# Shaping a minibinder against a DinB family protein

The starting design is a 70-residue minibinder with two helices and a short closing loop. Its target is a DinB family protein from Bacteroidota, and the prediction cannot say with confidence how it sits there. All structures and binding effects described here come from computation rather than measurement.

Target sequence: MIEQKTSVKAELLSSMFEFQGKIFDNAFENLTEELALKCPSEHSNHSNWLLGHILHSRYMLANMLGDGTINPFGEIYWKSIENGDYPTINEISKSFAKAGRELKEKLLGTSDAELEAKPAPDKPALIDIVSFFLYHEAYHLGQLGYARKIIGLEAMKSH

Starting binder: MSEEKREMLREFEEFMEELIIDLGSYAYKILKKKGVSDEEADEFIEDFKRMLREKEREHIRMALEGKIPF

This is the structural model for those sequences.
Amino acid sequence: MIEQKTSVKAELLSSMFEFQGKIFDNAFENLTEELALKCPSEHSNHSNWLLGHILHSRYMLANMLGDGTINPFGEIYWKSIENGDYPTINEISKSFAKAGRELKEKLLGTSDAELEAKPAPDKPALIDIVSFFLYHEAYHLGQLGYARKIIGLEAMKSH
Amino acid sequence: MSEEKREMLREFEEFMEELIIDLGSYAYKILKKKGVSDEEADEFIEDFKRMLREKEREHIRMALEGKIPF
Repeated sequence: MIEQKTSVKAELLSSMFEFQGKIFDNAFENLTEELALKCPSEHSNHSNWLLGHILHSRYMLANMLGDGTINPFGEIYWKSIENGDYPTINEISKSFAKAGRELKEKLLGTSDAELEAKPAPDKPALIDIVSFFLYHEAYHLGQLGYARKIIGLEAMKSH
Repeated sequence: MSEEKREMLREFEEFMEELIIDLGSYAYKILKKKGVSDEEADEFIEDFKRMLREKEREHIRMALEGKIPF
């Protein structure tokens, strides 16, 4: 019997997503449903969309690591959306907690061999894809911090 | 590019740099707790931060070129 210990790389990546998840949770401070739908400028996405888009990306990554995770909002947050009914940020927050637990579980179950695997020589390794999702989330957290400041809220905190 | 957009990008870059530094510090603590040598931890963290900064730079370039919204 060979018991594979959890990959250090997987633990690191999972911990980084948890760290950013705390930043995500802090973004709700004083954010009302009405404020969440206010565009900071005519060319910027509102906070509701940014929150939902971050959530969507977590579901997408979780599904890449192990099929079966269901995004309750479908494709609403995958494309730029100008109008229509958006889920509430309260619904997003509840779903994000679930998505975060599922992503953590799947990351911690991913071996070094799986992380280093390439589906083809000219395709990125899985770890490069996971790292891109981490960057993508950080990028949108930055946009969210800016959106909060423009609509009159305090700057977003990392703690 | 408008003055408003230029100021927005500067604030975004400052937030991202703080976040990248914080992620690096947090990751270093975890790597040390797992017994990774100082040299290996430093190398991984610098490579990781470099990758994040490269992606940020590319995204800002595309936004400035009008290919994606900010």

Every substitution is in the binder, and each mutant is built on the best design so far and compared with it.

## The binder's helices and closing loop

F15Y, in helix 1, is disfavored by the calculation. Tyrosine keeps the aromatic ring and adds a hydroxyl, which is costly to bury without a partner. Neither version has a reliable placement on the target, though, so contacts cannot explain the result.

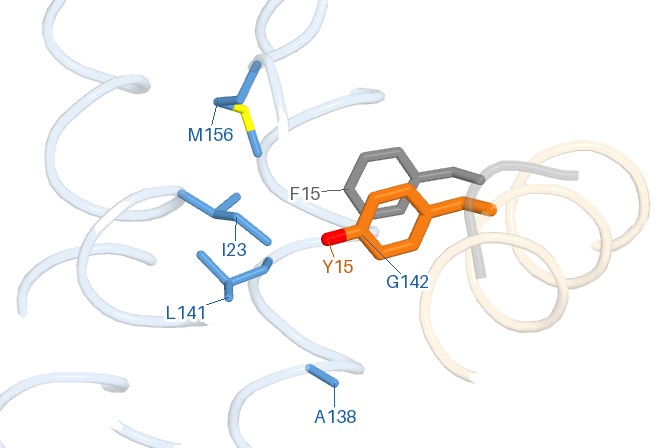
F15Y with target I23, A138, L141, G142 and M156, showing the old side chain in gray, the new one in orange and target residues in blue. Dashes in these pictures mark polar contacts in a single prediction; the description keeps to bonds found in a majority of the models.

F15G, at the same position, is also disfavored. Glycine removes the side chain and tends to loosen helices. The placement remains uncertain, but the two mutants together suggest a preference for a large, fully nonpolar residue here.

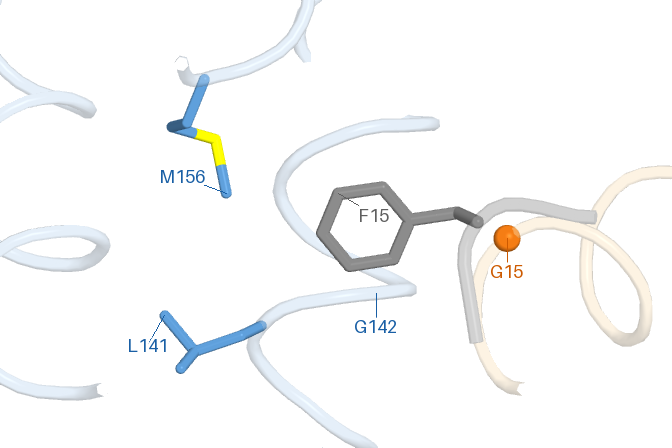
F15G with target L141, G142 and M156.

With E11D, a turn earlier in helix 1, the calculation sees little difference. Aspartate keeps the negative charge on a shorter side chain. There are no dependable contacts to compare, and the starting design stays.

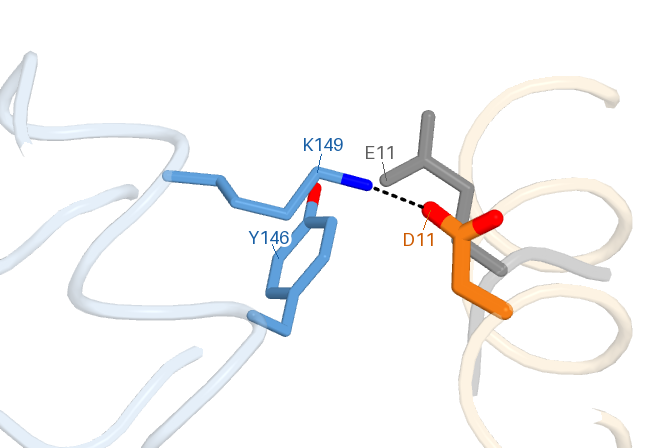
E11D beside target Y146 and K149.

K34M+F48I changes both helices and is disfavored. Helix 1 loses a positive charge, while helix 2 trades a flat ring for a branched side chain. With the binder's position unresolved and both changes made together, the cause is unclear.

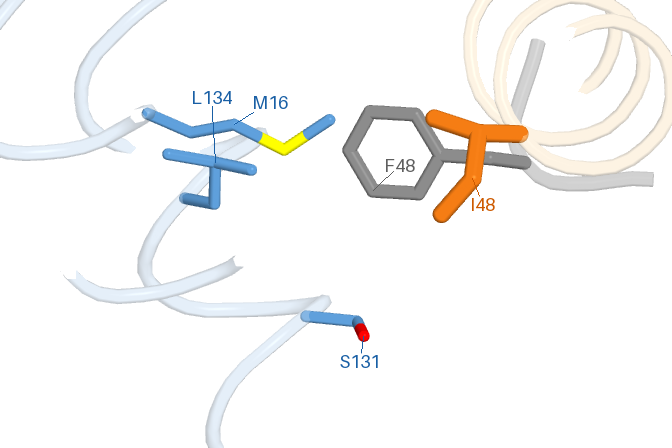
F48I with target M16, S131 and L134.

Y26H+K34G, both in helix 1, comes out disfavored as well. One substitution gives a smaller, more polar ring, and the other replaces a helix-friendly lysine with flexible glycine. Again, no trustworthy contacts show which matters.

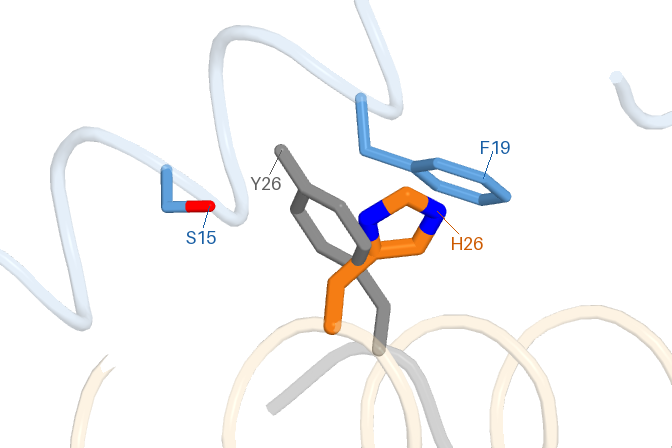
Y26H beside target S15 and F19.

Next is F48L alone, which the calculation disfavors. Leucine is hydrophobic but offers less surface than phenylalanine. Both mutants lacking this ring fare worse, so its size or shape may be useful, although the binding geometry is still unsettled.

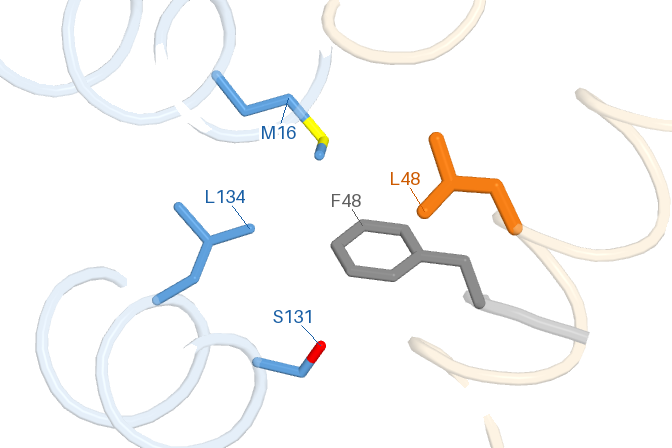
F48L with target M16, S131 and L134.

P69N, in the closing loop, is about neutral. Exchanging rigid proline for polar, more flexible asparagine leaves the binder without a clear seat, and the starting design remains the best so far.

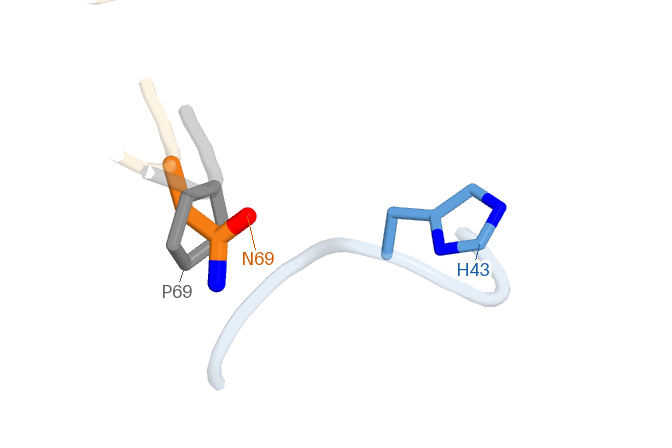
P69N near target H43.

## Around target Y135 and F19

L52M, in helix 2, is strongly favored by the calculation. The binder now takes a well-defined position, with M52 resting against target Y135. Methionine is about as large as leucine but longer and unbranched, and its sulfur interacts well with aromatic rings. That may let it fit the tyrosine where leucine's forked end could not. L52M is carried forward.

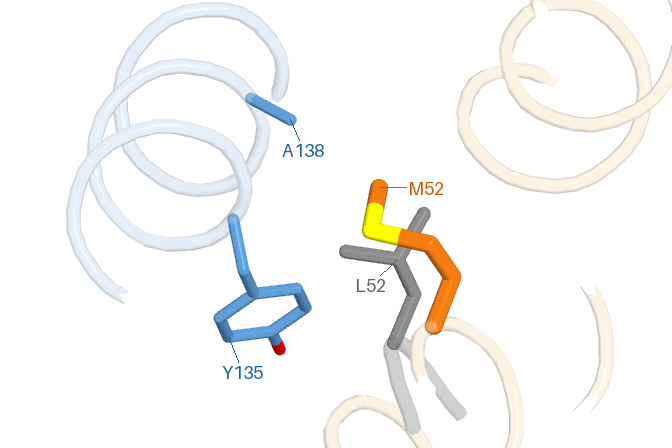
L52M with target Y135 and A138.

Y26H, this time as a single substitution on top of L52M, is favored and kept. Both rings lie against target S15 and F19, so the contacts do not explain the gain, though a compact polar ring plausibly suits a site shared by a serine and a phenylalanine. The earlier Y26H mutant included K34G and lacked M52, and either difference could account for its opposite outcome.

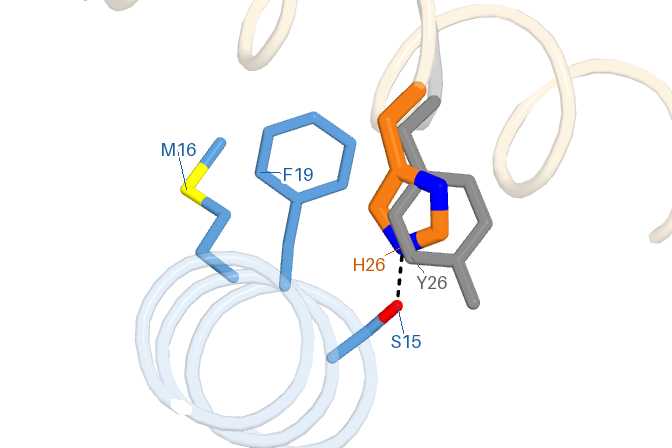
Y26H with target S15, M16 and F19.

For K55L, in helix 2, the result is strongly unfavorable. K55 lies along target Y135 and makes a backbone hydrogen bond to it. Leucine keeps the packing and also reaches target F132, but the hydrogen bond disappears. Lysine's long, flexible chain may allow a better seating of the helix, which extra hydrophobic contact does not replace.

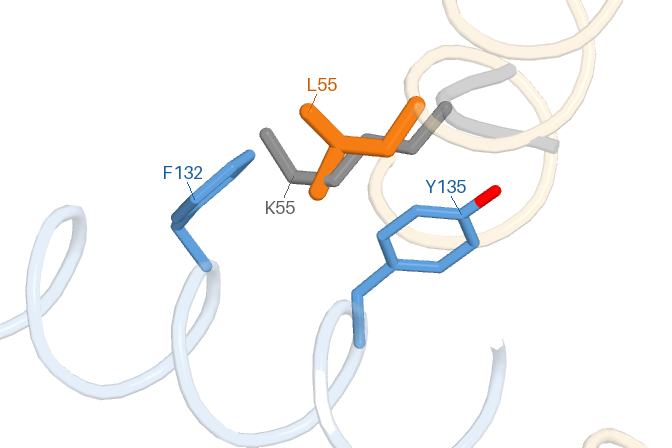
K55L beside target F132 and Y135.

L19S+I30L, along helix 1, is heavily disfavored. Binder L19 nestles against target F19 and A138, whereas serine holds no consistent contact. At position 30, leucine keeps isoleucine's contact with target L12 and adds target E11. Emptying the hydrophobic site at 19 is the likelier cause, but the pair does not separate the effects.

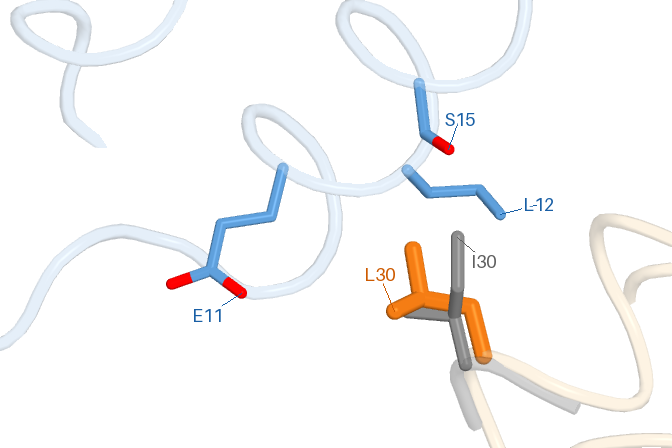
I30L with target E11, L12 and S15.

H26Y+H59Y is also disfavored by a wide margin. Beforehand, H26 meets target S15 and F19, while H59 in helix 2 hydrogen bonds to target Y135 and packs against it and Y139. Afterward, the binder has no reliable placement. Since Y26 was compatible with a defined position in the L52M design, that loss points to H59Y. Tyrosine may be too long to reproduce histidine's fit.

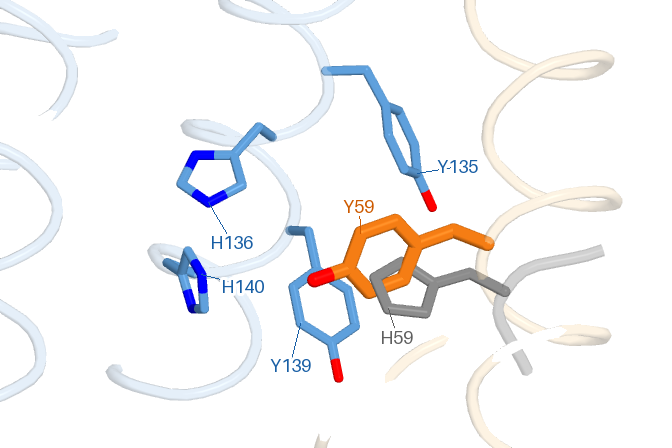
H59Y among target Y135, H136, Y139 and H140.

## Around target G142 and Y146

F12L, early in helix 1, is favored and joins the best design so far. Like phenylalanine, leucine contacts target Y139 and G142. Elsewhere, binder E7 now reaches target Y146, binder L19 reaches target Q20, and binder K55 gains target F132 while losing its backbone hydrogen bond to Y135. That bond alone is therefore unlikely to explain the K55L result. A glycine in a target helix allows close approach, and the smaller leucine may help the binder settle there.

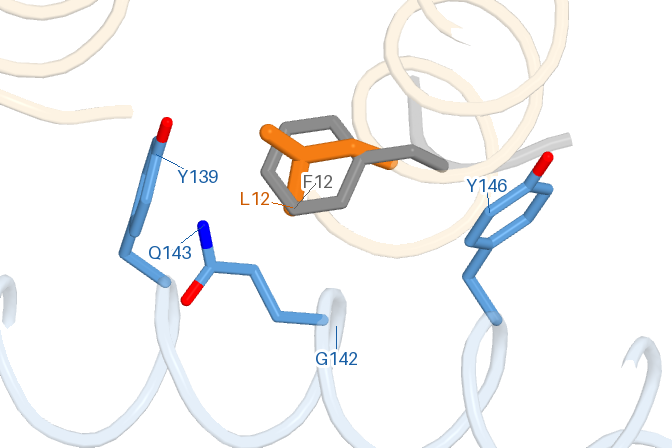
F12L with target Y139, G142, Q143 and Y146.

E11L+E56T alters both helices, and the calculation favors it. Binder E11 packs against target Y146 and forms a salt bridge with K149. Leucine gives up the charge pairing and packs against both, a reasonable match for an aromatic ring and lysine's hydrocarbon stem. Meanwhile, T56 only grazes target Y135, where E56 made fuller contact.

Binder K5 also gains a hydrogen bond to the backbone of target E42, and binder M8 meets target P40 and S41, while the newly gained contacts of binder E7 and L19 disappear. Neither substitution can be credited alone, and both are carried forward.

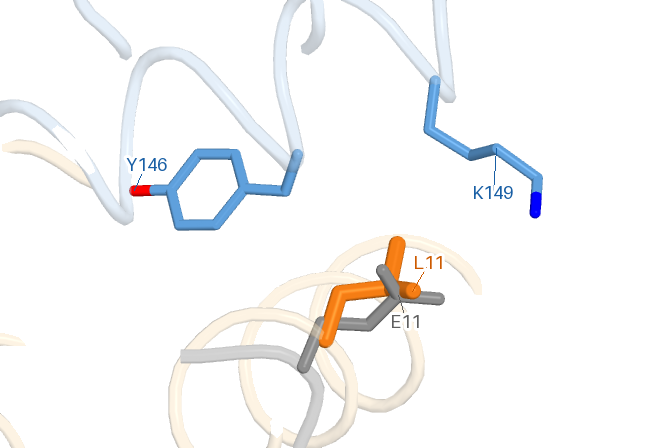
E11L beside target Y146 and K149.

## The closing loop and helix 2 contacts

P69Y leaves the prediction essentially unchanged. Proline sits against the target loop at S44 and N45. Tyrosine keeps those contacts, adds target H43 and I81, and makes a backbone hydrogen bond to target Q143. The extra contacts bring no predicted gain in binding, so proline stays.

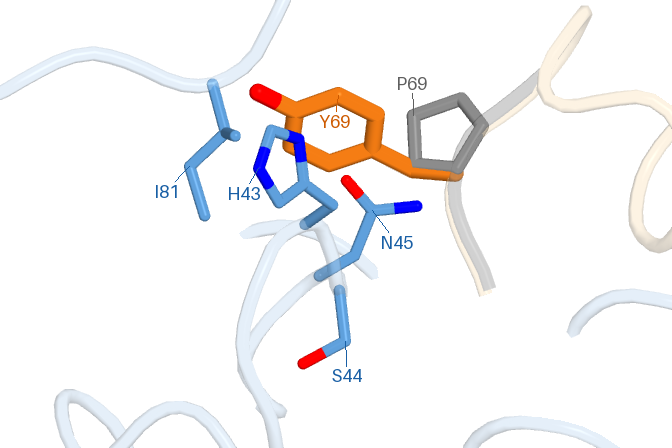
P69Y with target H43, S44, N45 and I81.

F44W, in helix 2, is neither favored nor disfavored, and is not kept. Either ring covers target L12, although the mutant loses a distant hydrogen bond between binder E4 and target S41. The site seems to tolerate a larger aromatic without rewarding it.

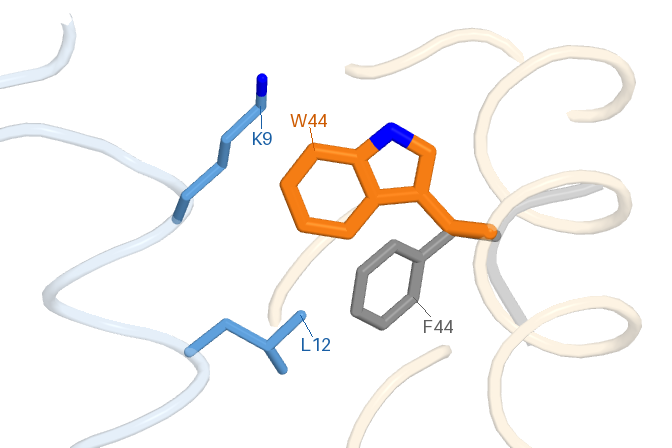
F44W near target K9 and L12.

T56M is disfavored by the calculation. Despite its length, methionine brushes target Y135 as lightly as threonine does. Binder L12 and L19 gain target Q143 and Q20, respectively, but binder E4 and K5 lose their hydrogen bonds to the target loop, and binder F15 leaves target I23. The cost may come from a shift of the whole binder.

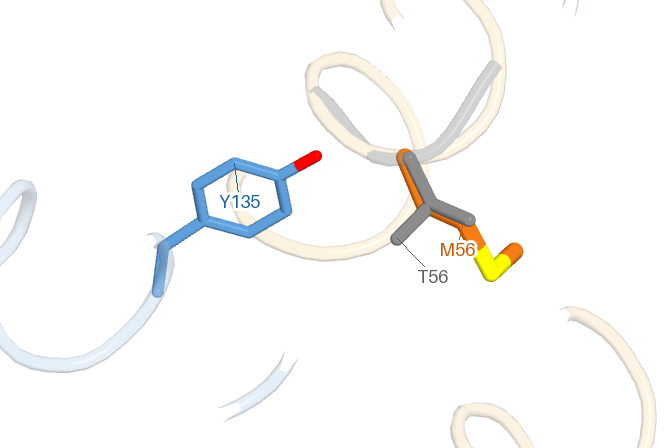
T56M beside target Y135.

## Around target L12 and M16

L23D, in the middle of helix 1, proves strongly disfavored. Leucine fits against target M16, F19 and Q20, while aspartate keeps only M16 and F19. Binder A27 picks up target M16, but binder L19 loses target F19, and the hydrogen bonds from binder E4 and K5 vanish. The likely problem is a negative charge pulled out of water into a largely nonpolar patch.

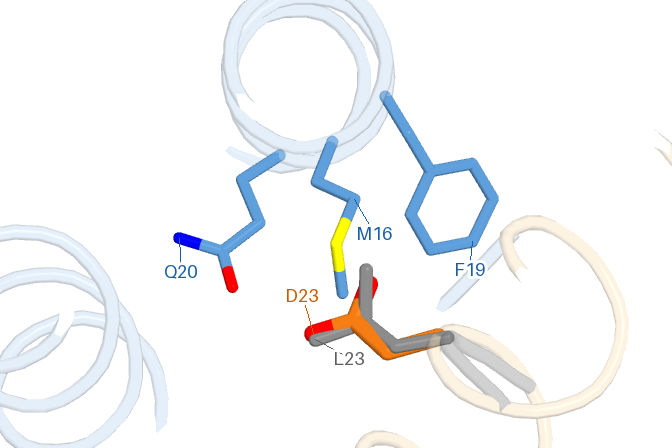
L23D with target M16, F19 and Q20.

A turn further along comes A27W, which the calculation sharply disfavors. Alanine tucks against target L12, and tryptophan extends to target M16 as well. However, binder H26 loses the hydrogen bond it makes by now with target S15, and binder M8 leaves target P40. The bulky ring probably wedges apart closely packed helices.

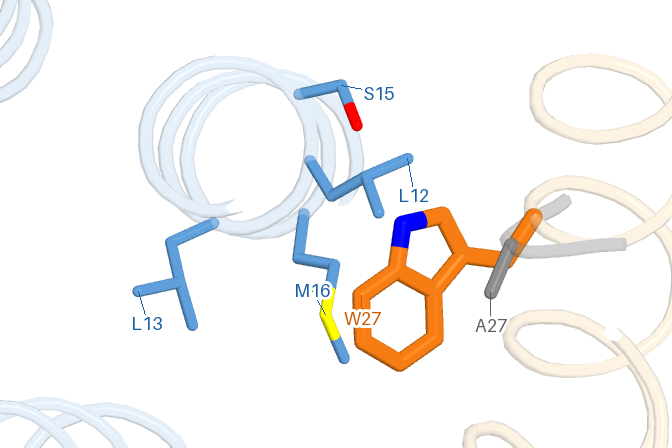
A27W with target L12, L13, S15 and M16.

## The whole interface

The best design overall carries E11L+F12L+Y26H+L52M+E56T. The calculation strongly favors it over the start, and its interface is predicted with confidence.

Final binder: MSEEKREMLRLLEEFMEELIIDLGSHAYKILKKKGVSDEEADEFIEDFKRMMREKTREHIRMALEGKIPF

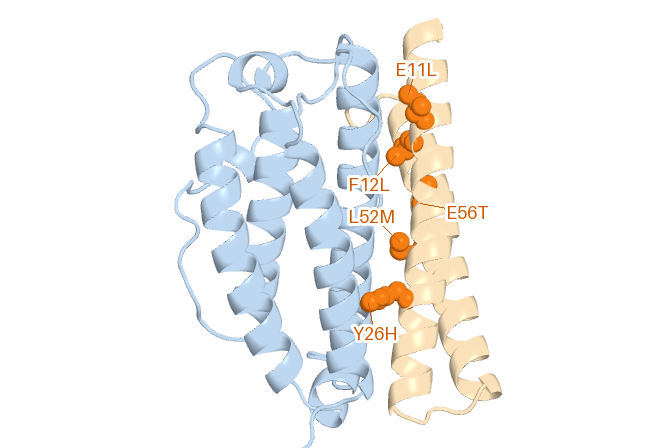
The final complex, with the target in pale blue, the binder in pale orange and side chains that differ from the start as orange spheres.

The predictions favor a long hydrophobic face on helix 1. Binder M8, L11, L12, F15 and M16 cover the target helix running from Y135 to I150. Binder L19 and L23 meet the patch around target F19, and binder A27, I30 and L31 gather around target L12. Size matters along this face: leucine is preferred to phenylalanine at 12, histidine to tyrosine at 26, and alanine to tryptophan at 27.

On helix 2, the favored arrangement surrounds target Y135 with a flexible methionine at 52, a long lysine at 55 and a hydrogen-bonding histidine at 59, while binder F48 lies against target M16 and L134. At the binder's ends, E4, K5 and the backbone of F70 hydrogen bond to the target loop from S41 to N45.

The predictions argue against an acidic residue at binder position 23, bulk at 27, leucine at 55, methionine at 56 and tyrosine at 59. More tentatively, they favor keeping the phenylalanines at 15 and 48 and the leucine at 19. Larger rings at 44 and 69 bring no computed benefit, so on this target a side chain's fit appears to matter more than how many residues it can reach.